Student: What is the target?

Tutor: Ribosome-binding factor A from Chloroflexota, or possibly one domain of it. The protein helps the small ribosomal subunit mature.

Student: And the site?

Tutor: A surface made of helices, strands and their neighbouring loops. All the structures and outcomes we discuss are computed, and none is measured.

Student: Here is the target sequence: MSRRTLRINELIRDELSDIIRRETRDPRIDPSVVSITDVETTQDLRHAKVYVSVLGTEEERKAVMDALTAGRAFYRRLLGQRLSDLHHIPELHFKPDISIERGQRLTDILNQLARERGEARP

And here is the starting minibinder, 75 residues long: MDERRVRRLRARARIIMMLIIAIFRILAGDPDLFEELSPDEQDYIVRELRFLIEYFMRLEAALRAHRRRRRDDDQ

A model of the two together, with the target as the first chain:
């Protein structure tokens, strides 16, 4: 991966984070629980995977991912306005950050089971 | 891999490691918890823990490969 692609990934991550926080009007997207964790742009700069972490229930996570994907043209347009120096702005593909969500879910389940055992054994 | 990506990989590895440690602390704090679960629950916990450990190992391998490249570039 070139230094240019890595720099573009960071620019996209930073600018999209700010756009989501300041320009999003969809109530399903609460900026306080939505984070962009990584961006991976293809070498030809045509596509960027945008990994998103959402704190919440599975249904809330799905709703956020659906809202982001439905608005991807809107986000790409605003990104292009902010990164006007780039010849081409990649198409955005929002992906859930599955690995962190799986770990958090397992930890939540285990904590709940341990609490239930503690309550049953006063 | 530049400095920013290395920082992100380390941060992600740290989060995964903290999750793994949290899981083991819960299980060690109540040794009968795992044994009293149904076989399906036991299977789920084992699969998810294995996934986290393997993912952590992949992140660490990527960071190790980056350190090898830096040694080669210093020549």
């Amino acid at each position: 991966m070139s230094r240019r692609t890595l720099r573009i990934n960071e620019l996209i991550r930073d600018e999209l984070s700010d756009i989501i926080r300041r320009e999003t009007r969809d109530p399903r997207i609460d900026p306080s629980v939505v984070s962009i964790t990584d961006v991976e742009t293809t070498q030809d700069l045509r596509h960027a995977k945008v990994y998103v972490s959402v704190l919440g229930t599975e249904e809330e996570r799905k709703a956020v991912m659906d809202a982001l994907t439905a608005g991807r043209a809107f986000y790409r347009r605003l990104l292009g306005q902010r990164l006007s120096d780039l010849h081409h702005i990649p198409e955005l593909h929002f992906k859930p950050d599955i690995s962190i969500e799986r770990g958090q879910r397992l930890t939540d389940i285990l904590n709940q089971l341990a609490r239930e055992r503690g309550e049953a054994r006063p | 891999m530049d400095e920013r990506r290395v920082r992100r990989l380390r941060a992600r590895a740290r989060i995964i490691m903290m999750l793994i440690i949290a899981i083991f602390r819960i299980l060690a704090g109540d040794p009968d918890l795992f044994e009293e679960l149904s076989p399906d629950e036991q299977d789920y916990i084992v699969r998810e823990l294995r996934f986290l450990i393997e993912y952590f190992m992949r992140l660490e391998a990527a960071l190790r490969a980056h350190r090898r490249r830096r040694r080669d570039d210093d020549q």

Each round mutates the running best, initially this binder. What does tryptophan in place of Asp2, in a loop, do?

Tutor: Predicted binding stays about the same. Neither version settles into a reliable pose on the target, so there are no contacts to compare. We keep the starting design.

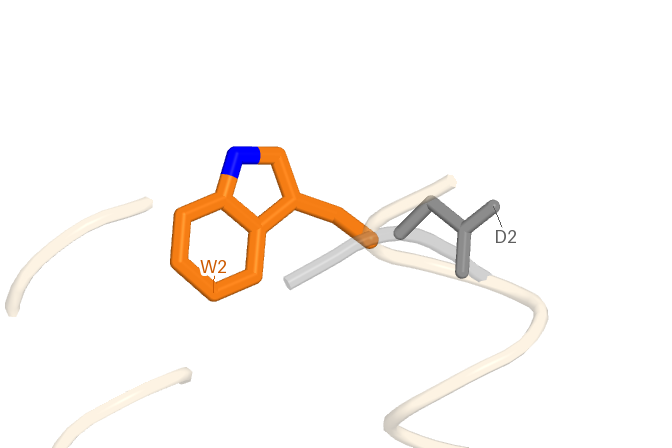
Tryptophan in place of Asp2, with no target residue near enough to draw; close-ups show old side chains in gray, new ones in orange and target residues in blue. Each close-up shows one of several predicted models, with close polar atoms joined by dashes; only those that persist from model to model count as bonds in the text.

Student: What about tryptophan in place of Arg4 and tyrosine in place of Leu27, both in the first helix?

Tutor: Computed binding goes down. With the binder's placement still uncertain, contacts offer no explanation, and neither mutation can be blamed alone.

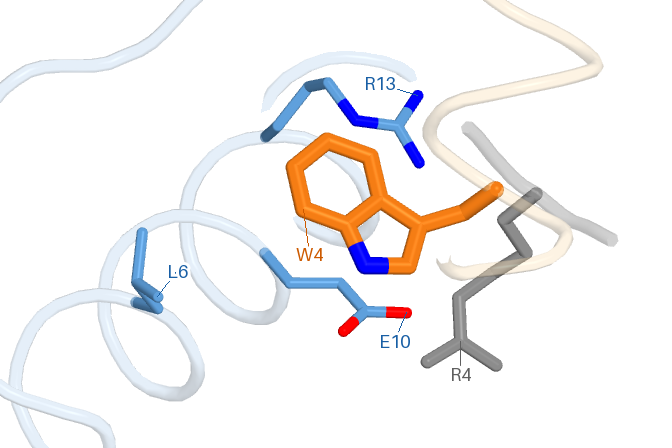
Tryptophan in place of Arg4, with the target's Leu6, Glu10 and Arg13.

Student: And phenylalanine in place of Arg12, in the same helix?

Tutor: That is expected to be a weaker binder. An aromatic ring replaces a charged hydrogen-bond donor, but without a dependable pose the cause is unclear.

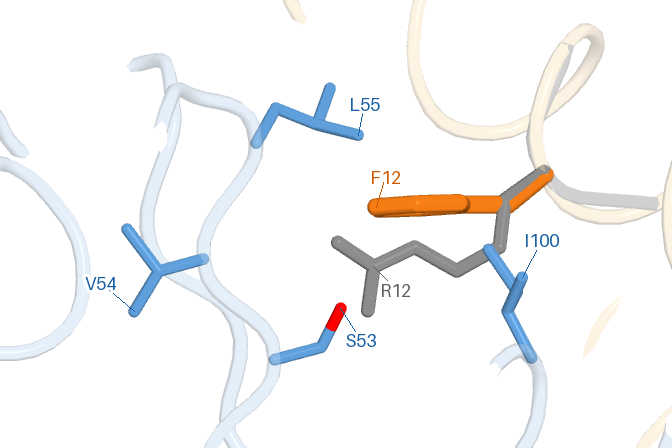
Phenylalanine in place of Arg12, with the target's Ser53, Val54, Leu55 and Ile100.

Student: How does tyrosine in place of Leu19, further along that helix, fare?

Tutor: The modelled interaction is about as strong as before. A pose does emerge, with the tyrosine against the target's Gly103, Gln104 and Thr107, but the mutation is not carried forward.

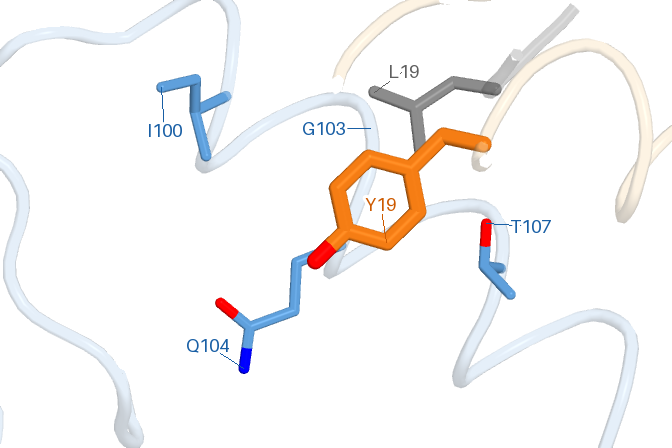
Tyrosine in place of Leu19, with the target's Ile100, Gly103, Gln104 and Thr107.

Student: Methionine in place of Ile45, in the third helix?

Tutor: It is predicted to weaken binding. Methionine is also hydrophobic, though unbranched and more flexible. Neither design docks convincingly, so contacts cannot say why it loses.

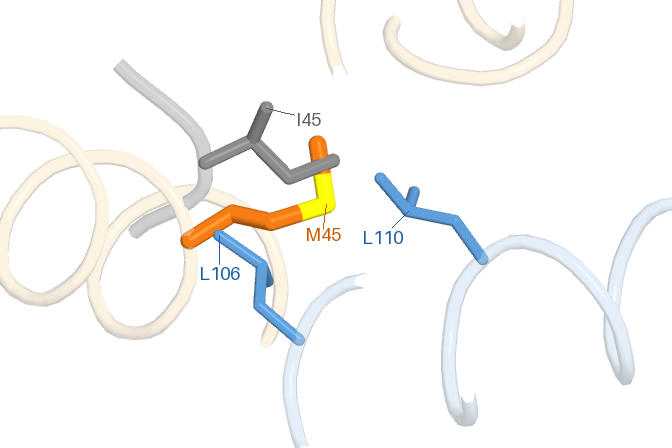
Methionine in place of Ile45, with the target's Leu106 and Leu110.

Student: What happens with asparagine in place of Arg8, in the first helix, and lysine in place of Tyr55, in the third?

Tutor: Computed binding goes up sharply, and this becomes the running best. The binder now has a defined pose. Asn8 hydrogen-bonds to the target's Ser35, while Lys55 forms a salt bridge with the target's Asp97 and rests against Ser99. A positive charge plausibly suits that acidic spot, but the two mutations arrive together and the credit cannot be divided.

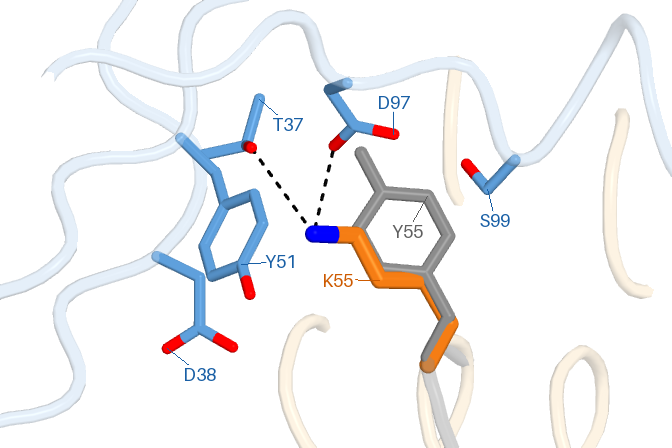
Lysine in place of Tyr55, with the target's Thr37, Asp38, Tyr51, Asp97 and Ser99.

Student: From that design, what does histidine in place of Glu48, in the third helix, do?

Tutor: The modelled interaction gets much weaker. Glu48 makes a salt bridge with the target's Arg102, and with histidine the whole pose becomes uncertain. Histidine has no negative charge, which suggests that this pairing helps anchor the binder.

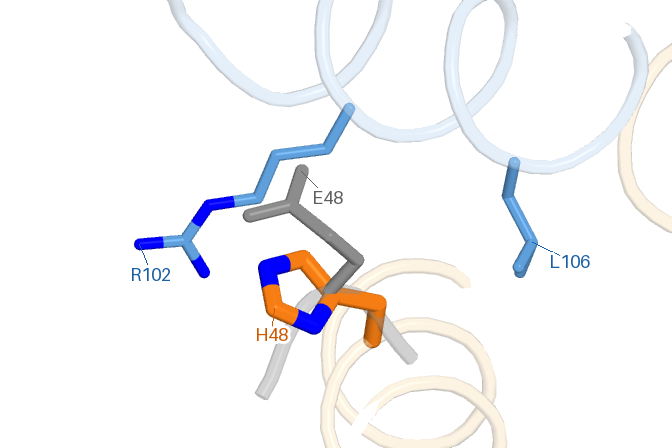
Histidine in place of Glu48, with the target's Arg102 and Leu106.

Student: And glutamine in place of Asn8 with asparagine in place of Lys55?

Tutor: The pair is predicted to weaken binding. Gln8 hydrogen-bonds to the target's Arg13 instead of Ser35, and Asn55 loses the Asp97 salt bridge and only grazes Ser99. The pose shifts, parting the binder's Leu9, Arg12 and Arg58 from the target's Thr37, Ser53 and Asp38, respectively. The missing charge may matter, but again both positions change at once.

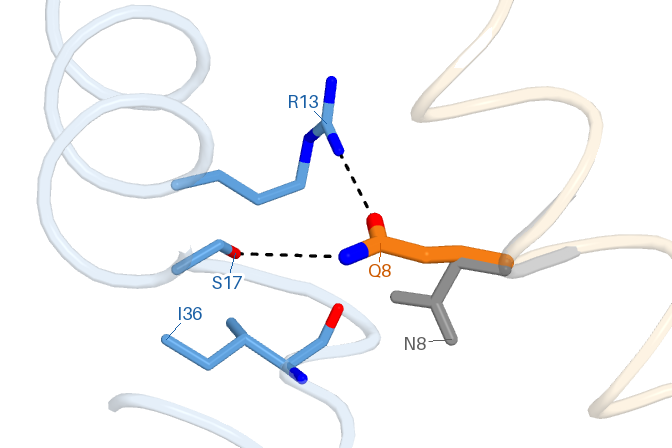
Glutamine in place of Asn8, with the target's Arg13, Ser17 and Ile36.

Student: How about asparagine in place of Asp30, in the loop after the first helix?

Tutor: Predicted binding hardly moves, so the running best stands. Asp30 lies against the target's Arg117 in a salt bridge, whereas asparagine just brushes Ala114. That bridge appears dispensable.

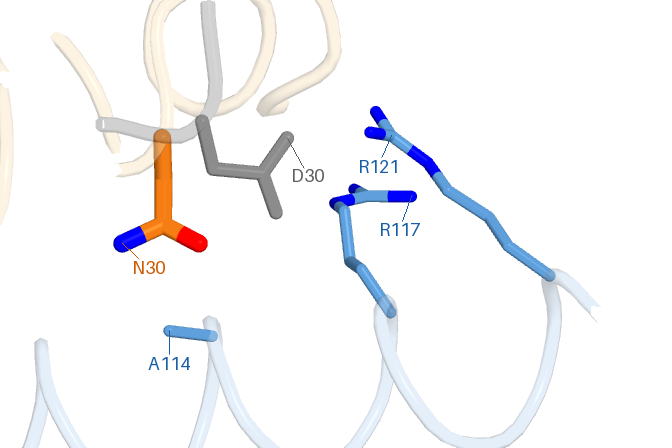
Asparagine in place of Asp30, with the target's Ala114, Arg117 and Arg121.

Student: Phenylalanine in place of both Glu48 and Ala65, in the third helix?

Tutor: This is expected to be a far weaker binder. The bridge to the target's Arg102 disappears, along with any trustworthy pose. Ala65 has no steady target contact to lose, so the histidine result makes position 48 the likelier cause, though Phe65 could contribute.

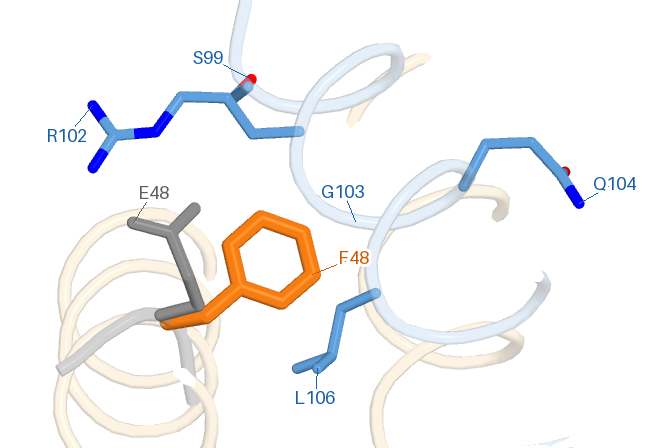
Phenylalanine in place of Glu48, with the target's Ser99, Arg102, Gly103 and Leu106.

Student: What does glutamate in place of Arg5, in the first helix, do?

Tutor: It is predicted to strengthen binding greatly, and becomes the running best. Arg5 presses against the target's Arg13, putting two positive charges together. Glu5 instead hydrogen-bonds to the target's Ser17 and the backbone of Ile36, and sits against Ser35. Elsewhere, the binder's Arg12 gains a hydrogen bond to the backbone of the target's Asp97, and the binder's Asp30 a salt bridge with Arg121. Relieving repulsion while adding a hydrogen-bond acceptor probably seats the binder better.

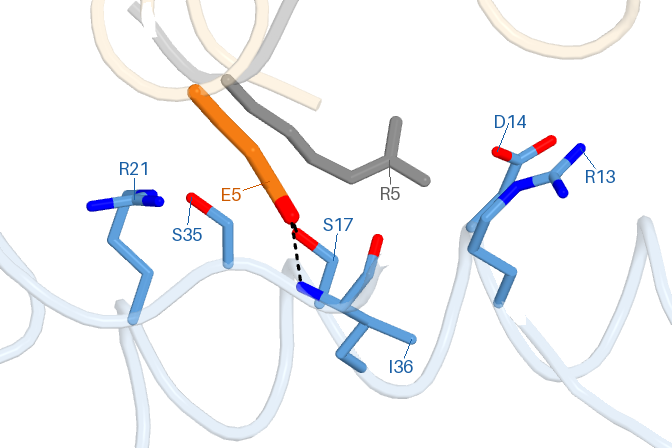
Glutamate in place of Arg5, with the target's Arg13, Ser17, Ser35 and Ile36.

Student: And alanine in place of Ile23, also in the first helix?

Tutor: The modelled interaction gets stronger, so this is the new running best. Ile23 packs against the target's Leu106 and Leu110, while alanine only skims those and Thr107. However, the binder's Leu27 now reaches Leu110 and its Leu49 reaches Leu106. The smaller side chain may let its neighbours settle onto the target helix. The gain comes even though the binder's Asn8 lets go of Ser35, and its Tyr44 of Leu106.

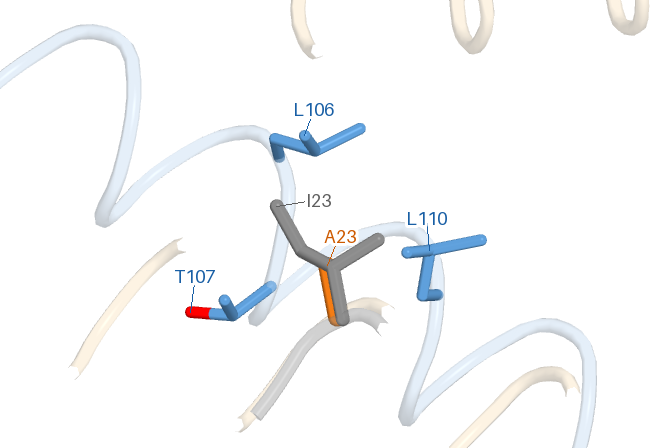
Alanine in place of Ile23, with the target's Leu106, Thr107 and Leu110.

Student: What does tyrosine in place of Leu19 do in this design?

Tutor: Computed binding goes down. Leu19 fits against the target's Ile100, Gly103 and Gln104. Tyrosine keeps the latter two but trades Ile100 for Thr107, and the binder's Asn8 regains its bond to Ser35. The same mutation is neutral in the starting design, perhaps because there is no established fit there to disturb.

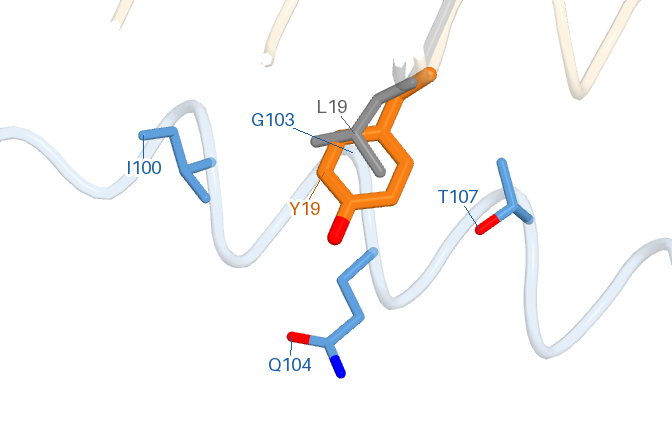
Tyrosine in place of Leu19, with the target's Ile100, Gly103, Gln104 and Thr107.

Student: Phenylalanine in place of Leu33, in the second helix?

Tutor: The modelled interaction is essentially unchanged, and we keep leucine. Both side chains cover the target's Leu113, Ala114 and Arg117. The ring adds Leu110, and the binder's Glu36 comes to lie against Arg117. But the binder's Leu27, Asp30 and Leu37 lose their packing on Leu110, Arg117 and Leu113, respectively, so the gains and losses seem to cancel.

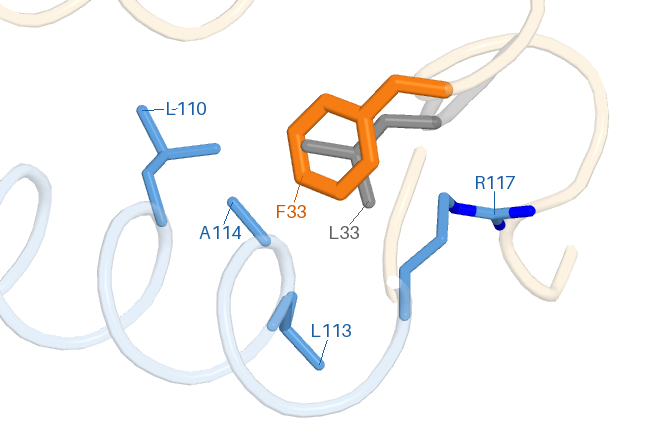
Phenylalanine in place of Leu33, with the target's Leu110, Leu113, Ala114 and Arg117.

Student: What about asparagine in place of Ala62 and arginine in place of Ala65, in the third helix?

Tutor: Computed binding stays level, and neither is kept. Asn62 retains alanine's contact with the target's Arg13 and adds a hydrogen bond to the Thr37 backbone. Arg65 bridges to the target's Glu10 and Asp14, which alanine does not reach, but nears the positive Arg13. Meanwhile the binder's Glu5 loses its bond to Ile36, and its Arg58 loses salt bridges with Asp38 and Glu40, which may offset the additions.

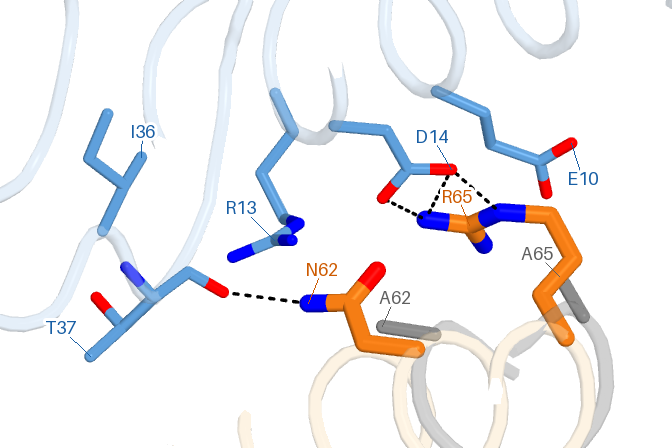
Asparagine in place of Ala62 and arginine in place of Ala65, with the target's Glu10, Arg13, Asp14 and Thr37.

Student: Glutamine in place of Glu36, in the second helix, with aspartate in place of Glu48?

Tutor: Together they make little difference to predicted binding, so the running best remains. Gln36 exchanges salt bridges with the target's Arg117 and Arg121 for a hydrogen bond to Arg117. Asp48, like glutamate, pairs with the target's Arg102 and lies against Leu106. A shorter acid apparently serves there too.

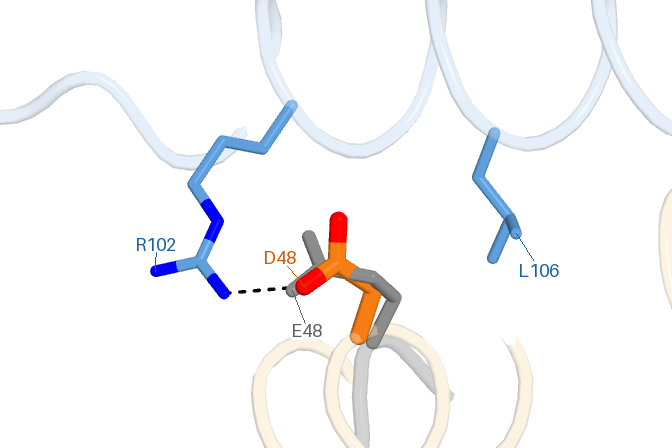
Aspartate in place of Glu48, with the target's Arg102 and Leu106.

Student: And isoleucine in place of Glu48?

Tutor: Computed binding goes down steeply. Glutamate's contacts with the target's Arg102 and Leu106 give way to no reliable pose at all. A hydrophobic side chain might seem to suit Leu106, yet every variant without an acid here fares badly, which points to the charge as what matters.

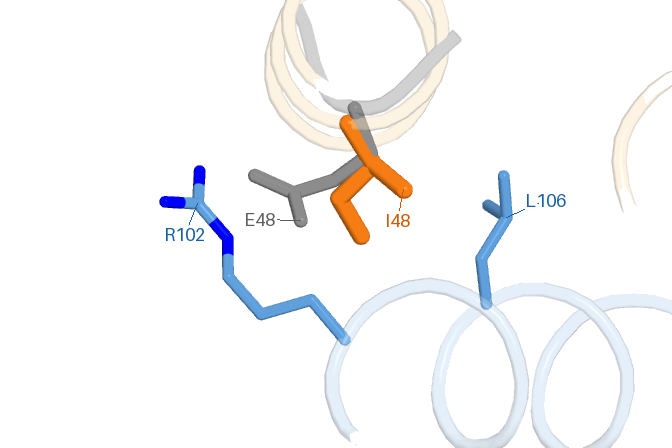
Isoleucine in place of Glu48, with the target's Arg102 and Leu106.

Student: What does arginine in place of Ala65 do alone?

Tutor: It is expected to bind about as well, and is not kept. Again it adds salt bridges with the target's Glu10 and Asp14 while approaching Arg13. The binder's Arg4 loses its bond to the target's Ser32 backbone, and its Glu5 loses hold of Ser35 and Ile36. The new bridges seem to come at the expense of existing contacts.

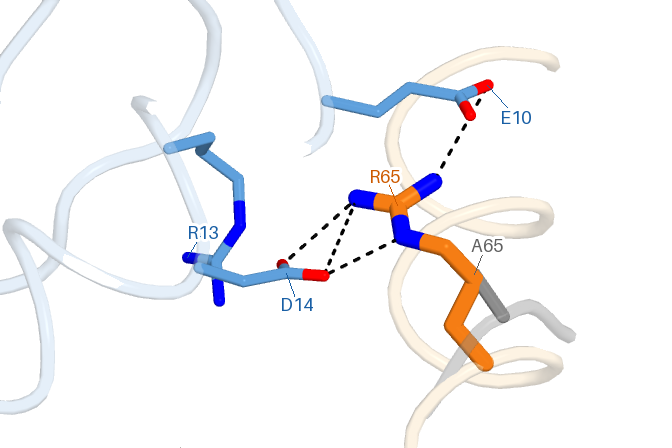
Arginine in place of Ala65, with the target's Glu10, Arg13 and Asp14.

Student: And arginine in place of Glu36?

Tutor: The modelled interaction holds steady, leaving the running best in place. Salt bridges with the target's Arg117 and Arg121 give way to a hydrogen bond to the Arg117 backbone. The binder's Glu41 takes over pairing with Arg117 from its Asp30, its Leu33 slips off Leu113, and its Asn8 finds Ser35 again. This edge seems able to rearrange around a reversed charge.

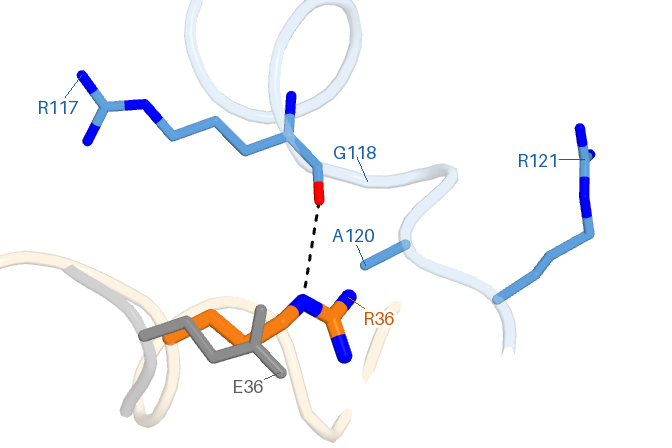
Arginine in place of Glu36, with the target's Arg117, Gly118, Ala120 and Arg121.

Student: Which design is best overall?

Tutor: The one with glutamate in place of Arg5, asparagine in place of Arg8, alanine in place of Ile23 and lysine in place of Tyr55. It has a confidently modelled interface and is expected to be a far stronger binder than the start.

Its sequence is: MDEREVRNLRARARIIMMLIIAAFRILAGDPDLFEELSPDEQDYIVRELRFLIEKFMRLEAALRAHRRRRRDDDQ

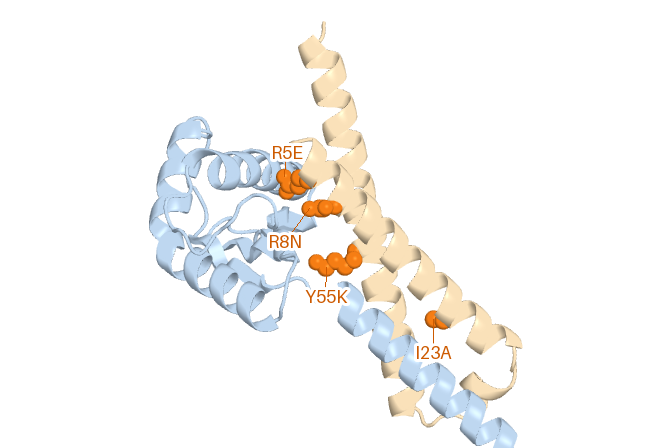
The final complex, with the target in pale blue, the binder in pale orange and the side chains that differ from the start as orange spheres.

Student: So what does this target want from a binder?

Tutor: The predictions favor an acid at binder position 48, facing the target's Arg102, and glutamate at 5, where it hydrogen-bonds to the target's Ser17 and Ile36.

They also favor positive side chains facing the target's acids. In the final design, the binder's Arg12 pairs with Asp97, its Lys55 with Asp38, and its Arg58 with Asp38 and Glu40, although their separate contributions to this pose are untested. Asn8 comes in with Lys55 but ends without a steady target contact.

Along the target helix from Ile100 to Leu113, the favored surface is hydrophobic and closely fitted: leucine at binder position 19, a small residue at 23, and leucines at 27, 33 and 49. Binder positions 30 and 36, near the target's Arg117, look tolerant, and extra salt bridges from 65 bring no predicted gain.

The things the predictions warn against are losing the acid at 48, placing arginine at 5 beside the target's Arg13, and adding bulk at 19 or 23.